Engineer: A tyrosine on one of the target's helices lies against both chains of our antibody Fv. The target is an HTH luxR-type domain-containing protein from Bacillota.

Target sequence: MSTYRPEKILDRLTPREIELLQKLVQSQSMKELAKELYISERTLYNHLTNIYSKLDASNLIEAYNKAMELGYINPVM

Starting Fv: VH: QVQLQESGPGLVAPSQSLSITCTVSGFSLTSYGVNWVRQPPGKGLEWLGMIRSGGSTAYNSALKSRLSISKDNSKSQVFLKMNSLHTDDTARYYCARADRPSFDYWGQGTTVTVSS VL: DIVLTQSPASLSASVGETVTITCRASGNIISILAWYQQKQGKSPQLLVYYADNLADGVPSRFSGSGSGTQYSLKINSLQPDDFGSYYCQHNSGTATFGGGTKLEIK

Structure prediction before any mutation:
């Protein structure tokens, strides 16, 4: 899924950040996801806030929707 | 020993501006962000905004047009400015250190009364 | 934007009782939720972070739980020092507080 490039090149989501965002929207708890990824909750939180900053988002649903709008995530329905 | 202390004007007239200084010790402003929270008498906590260790800021969307947060790392000071004061801005104003995402140390707060 | 709804708004209880305070989020906050205690005339103090981790120095009779949109703070064997107000908070880079719960001695 690399056929779309957002106009804002310098602040792109990395492939890891895209993967994390998709996993975060499917999770109920940072603790369980952090455990699955073998990282601390603090490290996972840092990734989340970086993603929010790059997308100019303030919550998880907003971030996911903006990622879809920018072509990082395919809206498969 | 982590400490934060707010210093403000006490009494301010409506339509004027509020300036409060948060002086910190026991940690560096280059390592931790600082948040501003207010509490009107008898009411709950309201987040106002923050400044990150790198200097970027974020604000409560309802208040953003009236707020400005800045800092001086070398003086260990964080500054809150709020323009166009109303009597509803009467509150105790706190600064708090962020240890992502939580506010682990708080100042004692300073009371600001907006009255004509 | 995330809205946090705390209940109850006030609660009366006796020393030795166990109480539970709830916080509901308007959307999934993935356990990024903190609890603060504020005693009368004092600054707030952190009790719980990431929904269920106790802050340093907080007695084990406090516990947090929850995930998704539903969260709770439980206080076992209330002590005289536990009376005051409690606030939940979500922080995703911008912060928001619940409306608070005042815990009074019966």
């Amino acid at each position: 899924m690399s056929t779309y490039r957002p106009e804002k090149i310098l602040d792109r989501l990395t492939p890891r950040e895209i993967e994390l965002l998709q996993k975060l929207v499917q999770s109920q708890s940072m603790k369980e996801l952090a455990k699955e990824l073998y990282i601390s909750e603090r490290t996972l939180y840092n990734h989340l806030t970086n993603i929010y900053s790059k997308l100019d988002a303030s919550n998880l649903i907003e971030a996911y929707n903006k990622a879809m709008e920018l072509g990082y995530i395919n809206p498969v329905m | 020993q982590v400490q934060l202390q707010e210093s403000g004007p006490g009494l301010v007239a409506p339509s004027q501006s509020l300036s409060i200084t948060c002086t910190v010790s026991g940690f560096s402003l280059t390592s931790y962000g600082v948040n501003w929270v207010r509490q009107p008498p008898g009411k709950g906590l309201e987040w106002l905004g923050m400044i990150r260790s790198g200097g970027s800021t974020a604000y409560n969307s309802a208040l953003k047009s009236r707020l400005s947060i800045s800092k001086d790392n070398s003086k260990s000071q964080v500054f809150l400015k709020m323009n166009s004061l109303h009597t509803d801005d009467t509150a105790r104003y706190y600064c708090a250190r962020a240890d992502r995402p939580s506010f682990d140390y708080w100042g004692q707060g300073t009371t600001v009364t907006v009255s004509s | 934007d995330i809205v946090l709804t705390q209940s109850p708004a006030s609660l009366s209880a006796s020393v030795g009782e166990t109480v539970t305070i709830t916080c509901r989020a308007s959307g999934n906050i993935i356990s990024i939720l903190a609890w603060y205690q504020q005693k009368q005339g004092k600054s707030p103090q952190l009790l719980v972070y990431y929904a269920d981790n106790l802050a340093d120095g907080v007695p084990s009779r406090f516990s947090g739980s929850g995930s998704g949109t539903q969260y709770s703070l439980k206080i076992n064997s209330l002590q005289p020092d536990d009376f005051g107000s409690y606030y939940c908070q979500h922080n995703s880079g911008t912060a928001t507080f619940g409306g608070g719960t005042k815990l009074e001695i019966k």

Analyst: That is Tyr45. Target residues have no prefix, while H: and L: mark the binder's heavy and light chains, each numbered sequentially. However plausible, the structures and binding effects here are computed, not measured.

Engineer: What does L:S92Y, in CDR-L3, do?

Analyst: It ranks worse than the start. The serine rests against Tyr52 and hydrogen-bonds to the Ser58 backbone. The variant cannot be placed reliably, so crowding by the ring is only a guess.

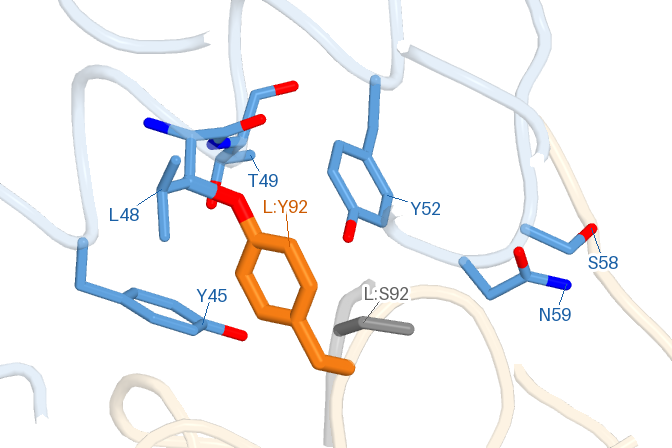
L:S92Y near Tyr45, Tyr52 and Ser58, with the old side chain gray, the new one orange and target residues blue. The close-ups each come from a single predicted structure, whose polar contacts are dashed; the text goes by what most predictions agree on, which may be fewer bonds.

Engineer: And H:D99W, L:I30M and L:D52W together?

Analyst: Predicted affinity falls sharply. The aspartates form salt bridges with Arg42 and Lys31, which tryptophan cannot do, and L:Ile30 nestles against Met30 and Leu60. No dependable structure emerges to apportion blame.

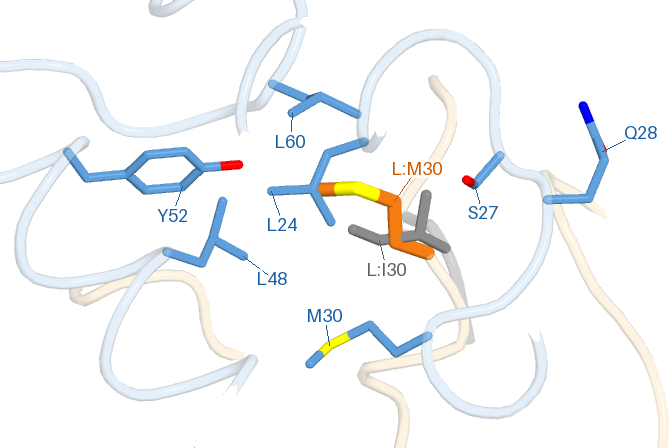
L:I30M overlaid on the earlier pose, near Leu24, Met30 and Leu60.

Engineer: What about H:G54K, H:R100E and L:G93S?

Analyst: This ranks better and becomes the incumbent, the design we build on. In CDR-H3, glutamate keeps the Tyr45 contact and loses a hydrogen bond to Asn46, but removes a positive charge beside Arg42. L:Ser93 gains contact with Tyr52 and a hydrogen bond to the Ala57 backbone, while H:Lys54 has no steady partner. Reduced repulsion and the serine's contacts may both help.

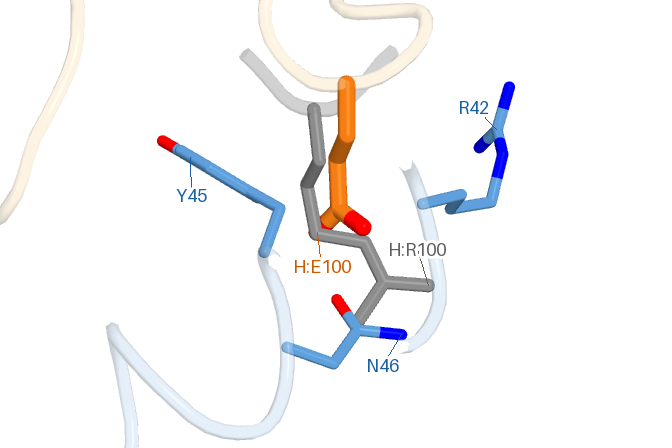
H:R100E beside Arg42, Tyr45 and Asn46.

Engineer: How does L:N91S with L:S92Y fare?

Analyst: Predicted affinity rises, and both carry forward. The pose shifts: L:Ser91 loses the asparagine's backbone bond to Tyr45, while L:Tyr92 lies against Leu60 and Ile61, bonding backbone to backbone with both. CDR-H3 lets go of Arg42 and Tyr45, and CDR-H2 meets the loop from Asp56 to Ser58. Since this tyrosine ranks worse alone in the starting design, its value seems to depend on context, perhaps the smaller neighbor.

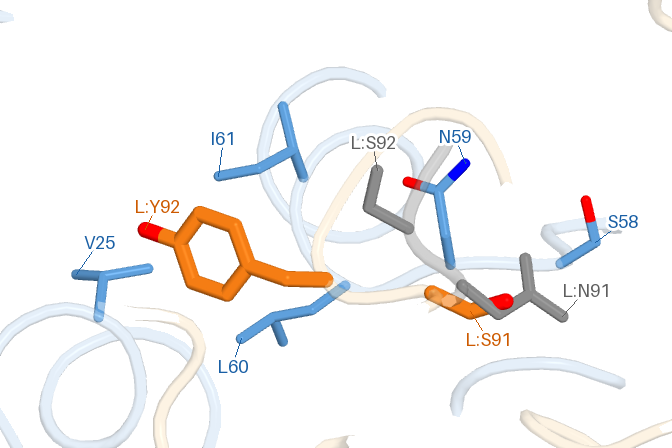
L:N91S and L:S92Y near Asn59, Leu60 and Ile61, with the old binder overlaid on the new pose.

Engineer: And next door, L:S93Y?

Analyst: It ranks far worse. L:Ser93 now touches Ile61 and bonds through its backbone to Asn59. A rigid ring may disturb that fit, though the variant's placement is uncertain.

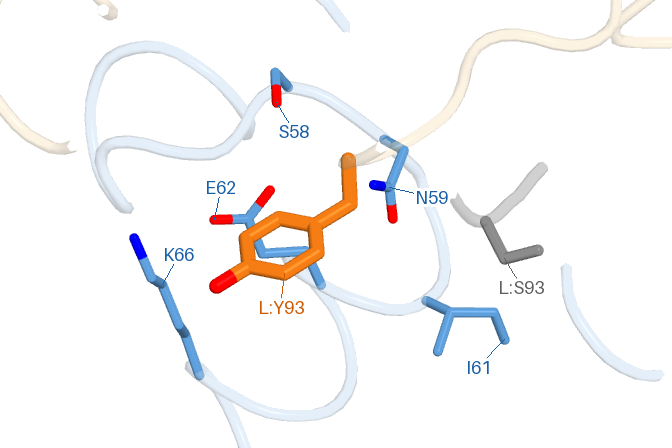
L:S93Y overlaid on the earlier pose, near Asn59, Ile61 and Glu62.

Engineer: What comes of L:Y50E with L:Y92R?

Analyst: A large fall in predicted affinity. L:Tyr50, in CDR-L2, covers Met30, Tyr45 and Leu48, and L:Tyr92 covers Leu60 and Ile61. Charges probably suit these largely nonpolar surfaces poorly, but there is no trustworthy pose to confirm it.

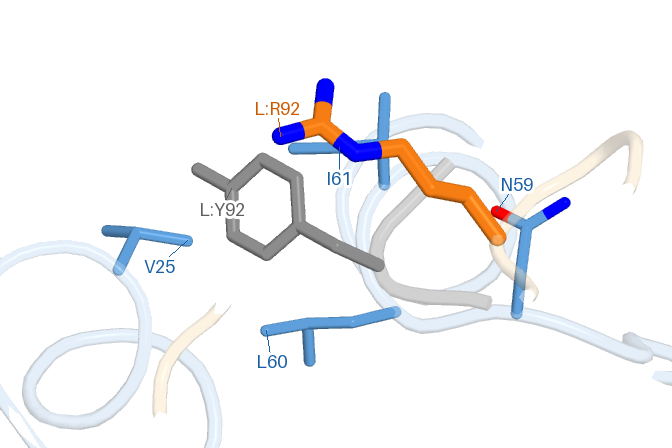
L:Y92R overlaid on the earlier pose, near Val25, Leu60 and Ile61.

Engineer: In CDR-L1, what about L:S31D?

Analyst: It ranks better and joins the incumbent. Where serine simply touches Ser29, aspartate hydrogen-bonds to it and to the backbone of Met30 and Lys31. Carboxylates suit the exposed amides at the start of a helix, which likely explains the gain. Nearby, Gln28 gains a bond with L:Asn28 and loses one with L:Gly68.

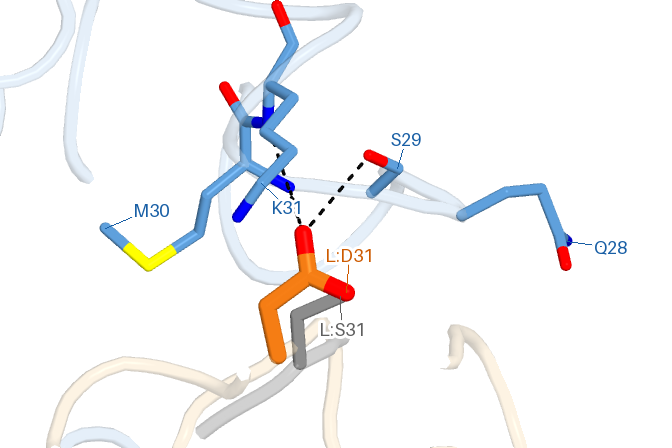
L:S31D beside Ser29, Met30 and Lys31.

Engineer: Does H:E100S alter anything?

Analyst: The ranking holds about level, so the incumbent stays. Serine keeps the glutamate's contact with Tyr52 but not Ser58, while H:Lys54 and H:Ser56 gain backbone bonds to Asp56. The negative charge appears dispensable in this pose.

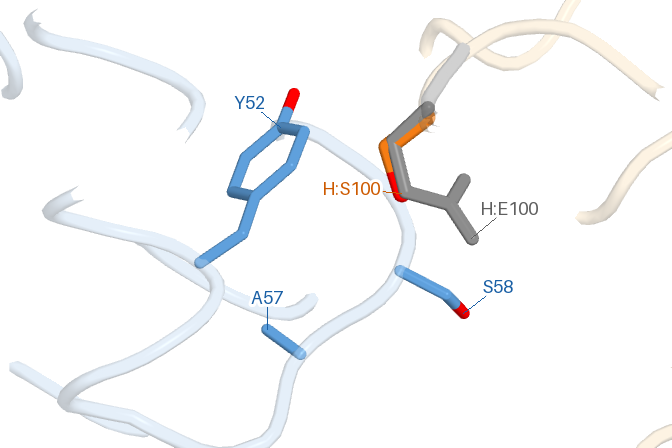
H:E100S beside Tyr52, Ala57 and Ser58.

Engineer: And a round pairing L:S91Y with L:S93H?

Analyst: That ranks far worse, with no reliable placement. L:Ser91 only grazes Ser58, Asn59 and Leu60, and L:Ser93 touches Ile61. Light contact need not mean spare room: either ring might push CDR-L3 off this stretch.

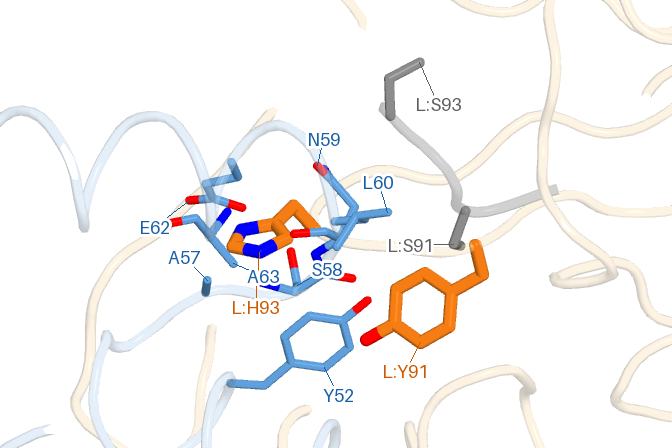
L:S91Y and L:S93H overlaid on the earlier pose, near Ser58, Asn59 and Leu60.

Engineer: How about L:I32F, L:N53S and L:Y92W?

Analyst: Predicted affinity falls steeply. Phenylalanine keeps Met30 and Leu60 and adds Leu48, but L:Ser53 loses the hydrogen bond to Tyr45. Tryptophan retains the backbone bonds yet no longer lies against Leu60. Those losses may outweigh the added contact, though no change is isolated.

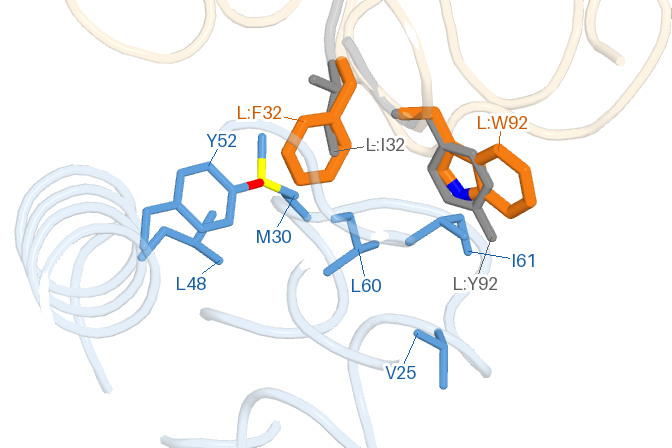
L:I32F and L:Y92W among Met30, Leu48, Leu60 and Ile61.

Engineer: And L:I32V, L:Y50A and L:Y92M?

Analyst: The trio ranks far worse and sits differently. Valine trades Leu60 for Tyr45, alanine gives up the ring's contacts with Met30 and Tyr45, and methionine moves to Tyr45, Leu48 and Tyr52, abandoning the backbone pairing. Nonpolar character alone seems insufficient without the matching shape.

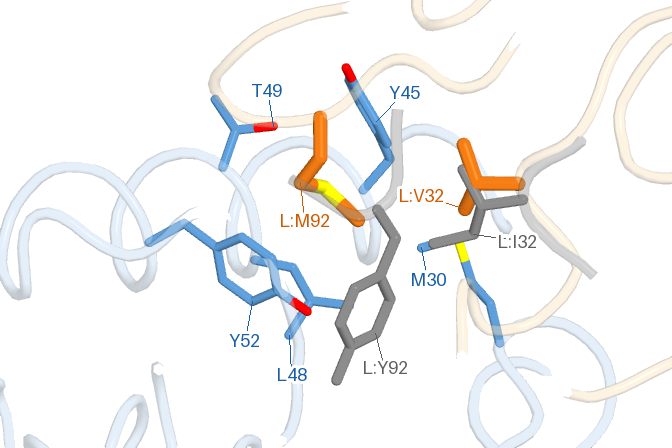
L:I32V and L:Y92M near Met30, Tyr45 and Tyr52, with the old binder overlaid on the new pose.

Engineer: What happens with L:S93A?

Analyst: Predicted affinity is essentially unchanged, and serine stays. Alanine still touches Ile61 and adds a backbone bond to Asn59, suggesting the hydroxyl contributes little.

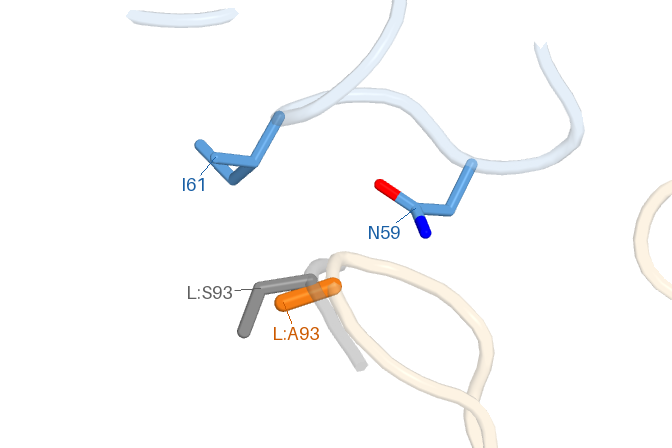
L:S93A beside Asn59 and Ile61.

Engineer: What of H:E100L, L:I30V and L:S93R?

Analyst: They roughly tie with the incumbent and are not kept. Leucine preserves the Tyr52 and Ser58 contacts, and arginine the one with Ile61. Valine leaves Leu24, Gln28, Met30 and Leu60 for Ser27 and Ser29. The contacts do not explain why that costs nothing overall; effects may cancel.

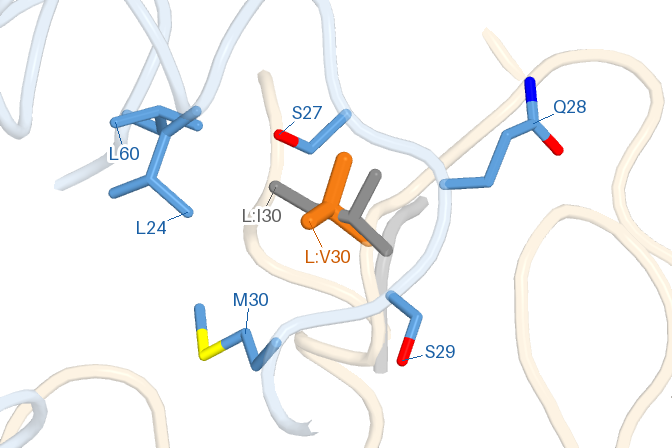
L:I30V among Leu24, Ser27, Ser29, Met30 and Leu60.

Engineer: And L:N28D, in CDR-L1?

Analyst: It ranks far worse, and its pose is unresolved. Asparagine hydrogen-bonds to Gln28 and the Ser27 backbone. Aspartate has nearly the same shape but adds a charge and lacks the amide's hydrogen-bond donor, either of which could matter.

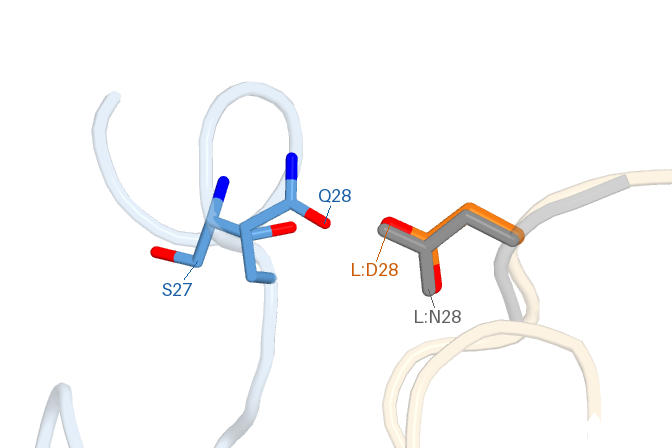
L:N28D overlaid on the earlier pose, beside Ser27 and Gln28.

Engineer: In CDR-H2, how does H:R52S do?

Analyst: Predicted affinity hardly moves, so arginine remains. It lies along Asp56, Ala57 and Ser58, hydrogen-bonds to Ser58 and forms a salt bridge with Glu62, whereas serine just bonds to Asp56. Arginine also sits near Lys66, so relief of that repulsion may offset the losses.

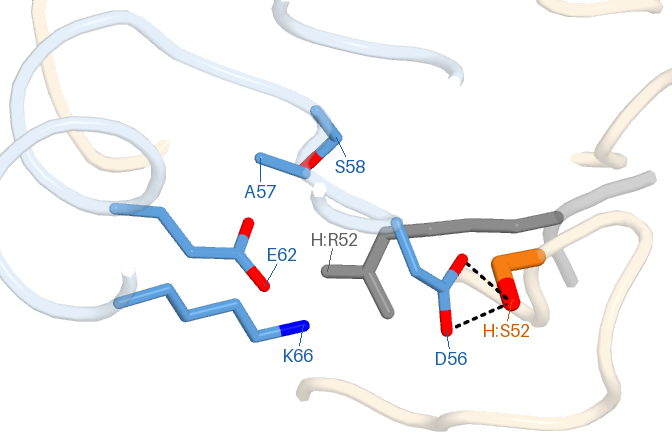
H:R52S near Asp56, Ser58, Glu62 and Lys66.

Engineer: What about L:N28W, L:D52W and L:S93Y?

Analyst: Together they rank far worse. The rings touch Gln28, Lys31 and Ile61 respectively, but the hydrogen bonds to Ser27 and Gln28 vanish, as does the Lys31 salt bridge. Mere contact seems a poor substitute, even with the repulsion between L:Asp52 and Glu41 gone. L:S93Y, harmful alone earlier, may contribute too.

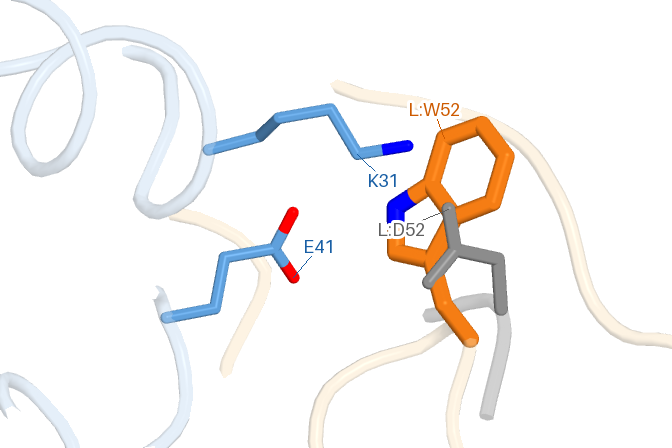
L:D52W beside Lys31 and Glu41.

Engineer: And H:R52K, L:I30S and L:Y92E?

Analyst: Predicted affinity falls a long way, with no convincing pose. Lysine keeps the arginine's charge, at a position that tolerates even serine. Suspicion therefore rests more on the other two, which put polar groups where L:Ile30 and L:Tyr92 cover Leu24, Met30, Leu60 and Ile61.

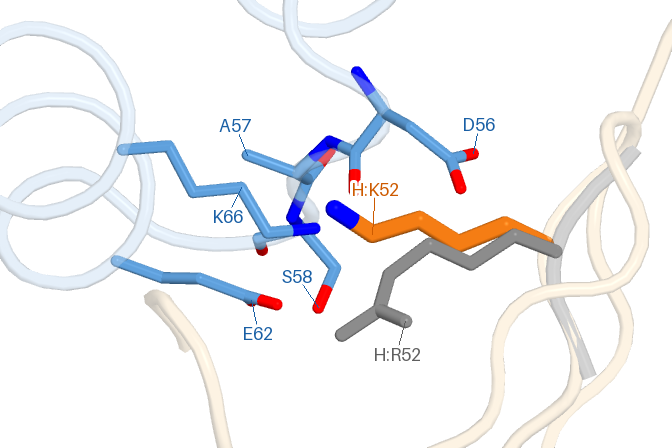
H:R52K overlaid on the earlier pose, near Asp56, Glu62 and Lys66.

Engineer: Which design comes out best overall?

Analyst: The one carrying H:G54K, H:R100E, L:S31D, L:N91S, L:S92Y and L:G93S. It ranks far better than the start, with a confidently predicted interface.

Final Fv: VH: QVQLQESGPGLVAPSQSLSITCTVSGFSLTSYGVNWVRQPPGKGLEWLGMIRSKGSTAYNSALKSRLSISKDNSKSQVFLKMNSLHTDDTARYYCARADEPSFDYWGQGTTVTVSS VL: DIVLTQSPASLSASVGETVTITCRASGNIIDILAWYQQKQGKSPQLLVYYADNLADGVPSRFSGSGSGTQYSLKINSLQPDDFGSYYCQHSYSTATFGGGTKLEIK

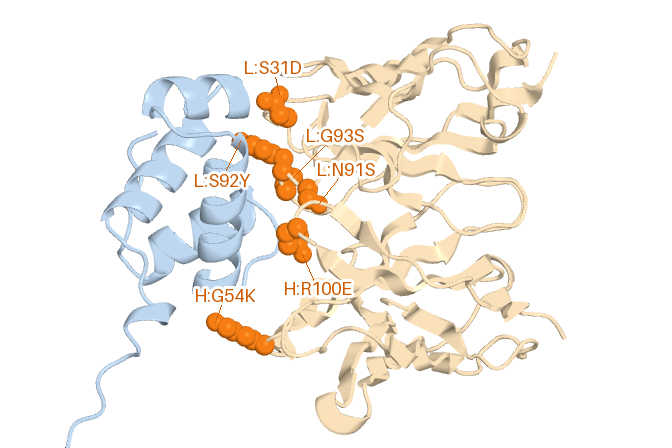
The final complex, with the target pale blue, the binder pale orange and side chains that differ from the start as orange spheres.

Engineer: So what does this target want from a binder?

Analyst: The predictions favor a light chain that closely covers Met30, Leu60 and Ile61, using aliphatic L:Ile30 and L:Ile32 and aromatic L:Tyr50 and L:Tyr92, the last also pairing with the target's backbone. Around that patch they favor specific polar partners: L:Asp31 for the backbone of Met30 and Lys31, and neutral L:Asn28 for Ser27 and Gln28. L:Asp52 at Lys31 and L:Asn53 at Tyr45 look useful too, though their support, like that for the nonpolar core, comes from combined changes.

Small residues suit the positions flanking L:Tyr92, although L:Ser93 can give way to flexible arginine in one combination. H:Arg52 and H:Glu100 are more forgiving. The predictions disfavor rings on either side of L:Tyr92, charges over the nonpolar patch, an acid in place of L:Asn28, and bulk in place of the surrounding hydrogen bonds and salt bridge.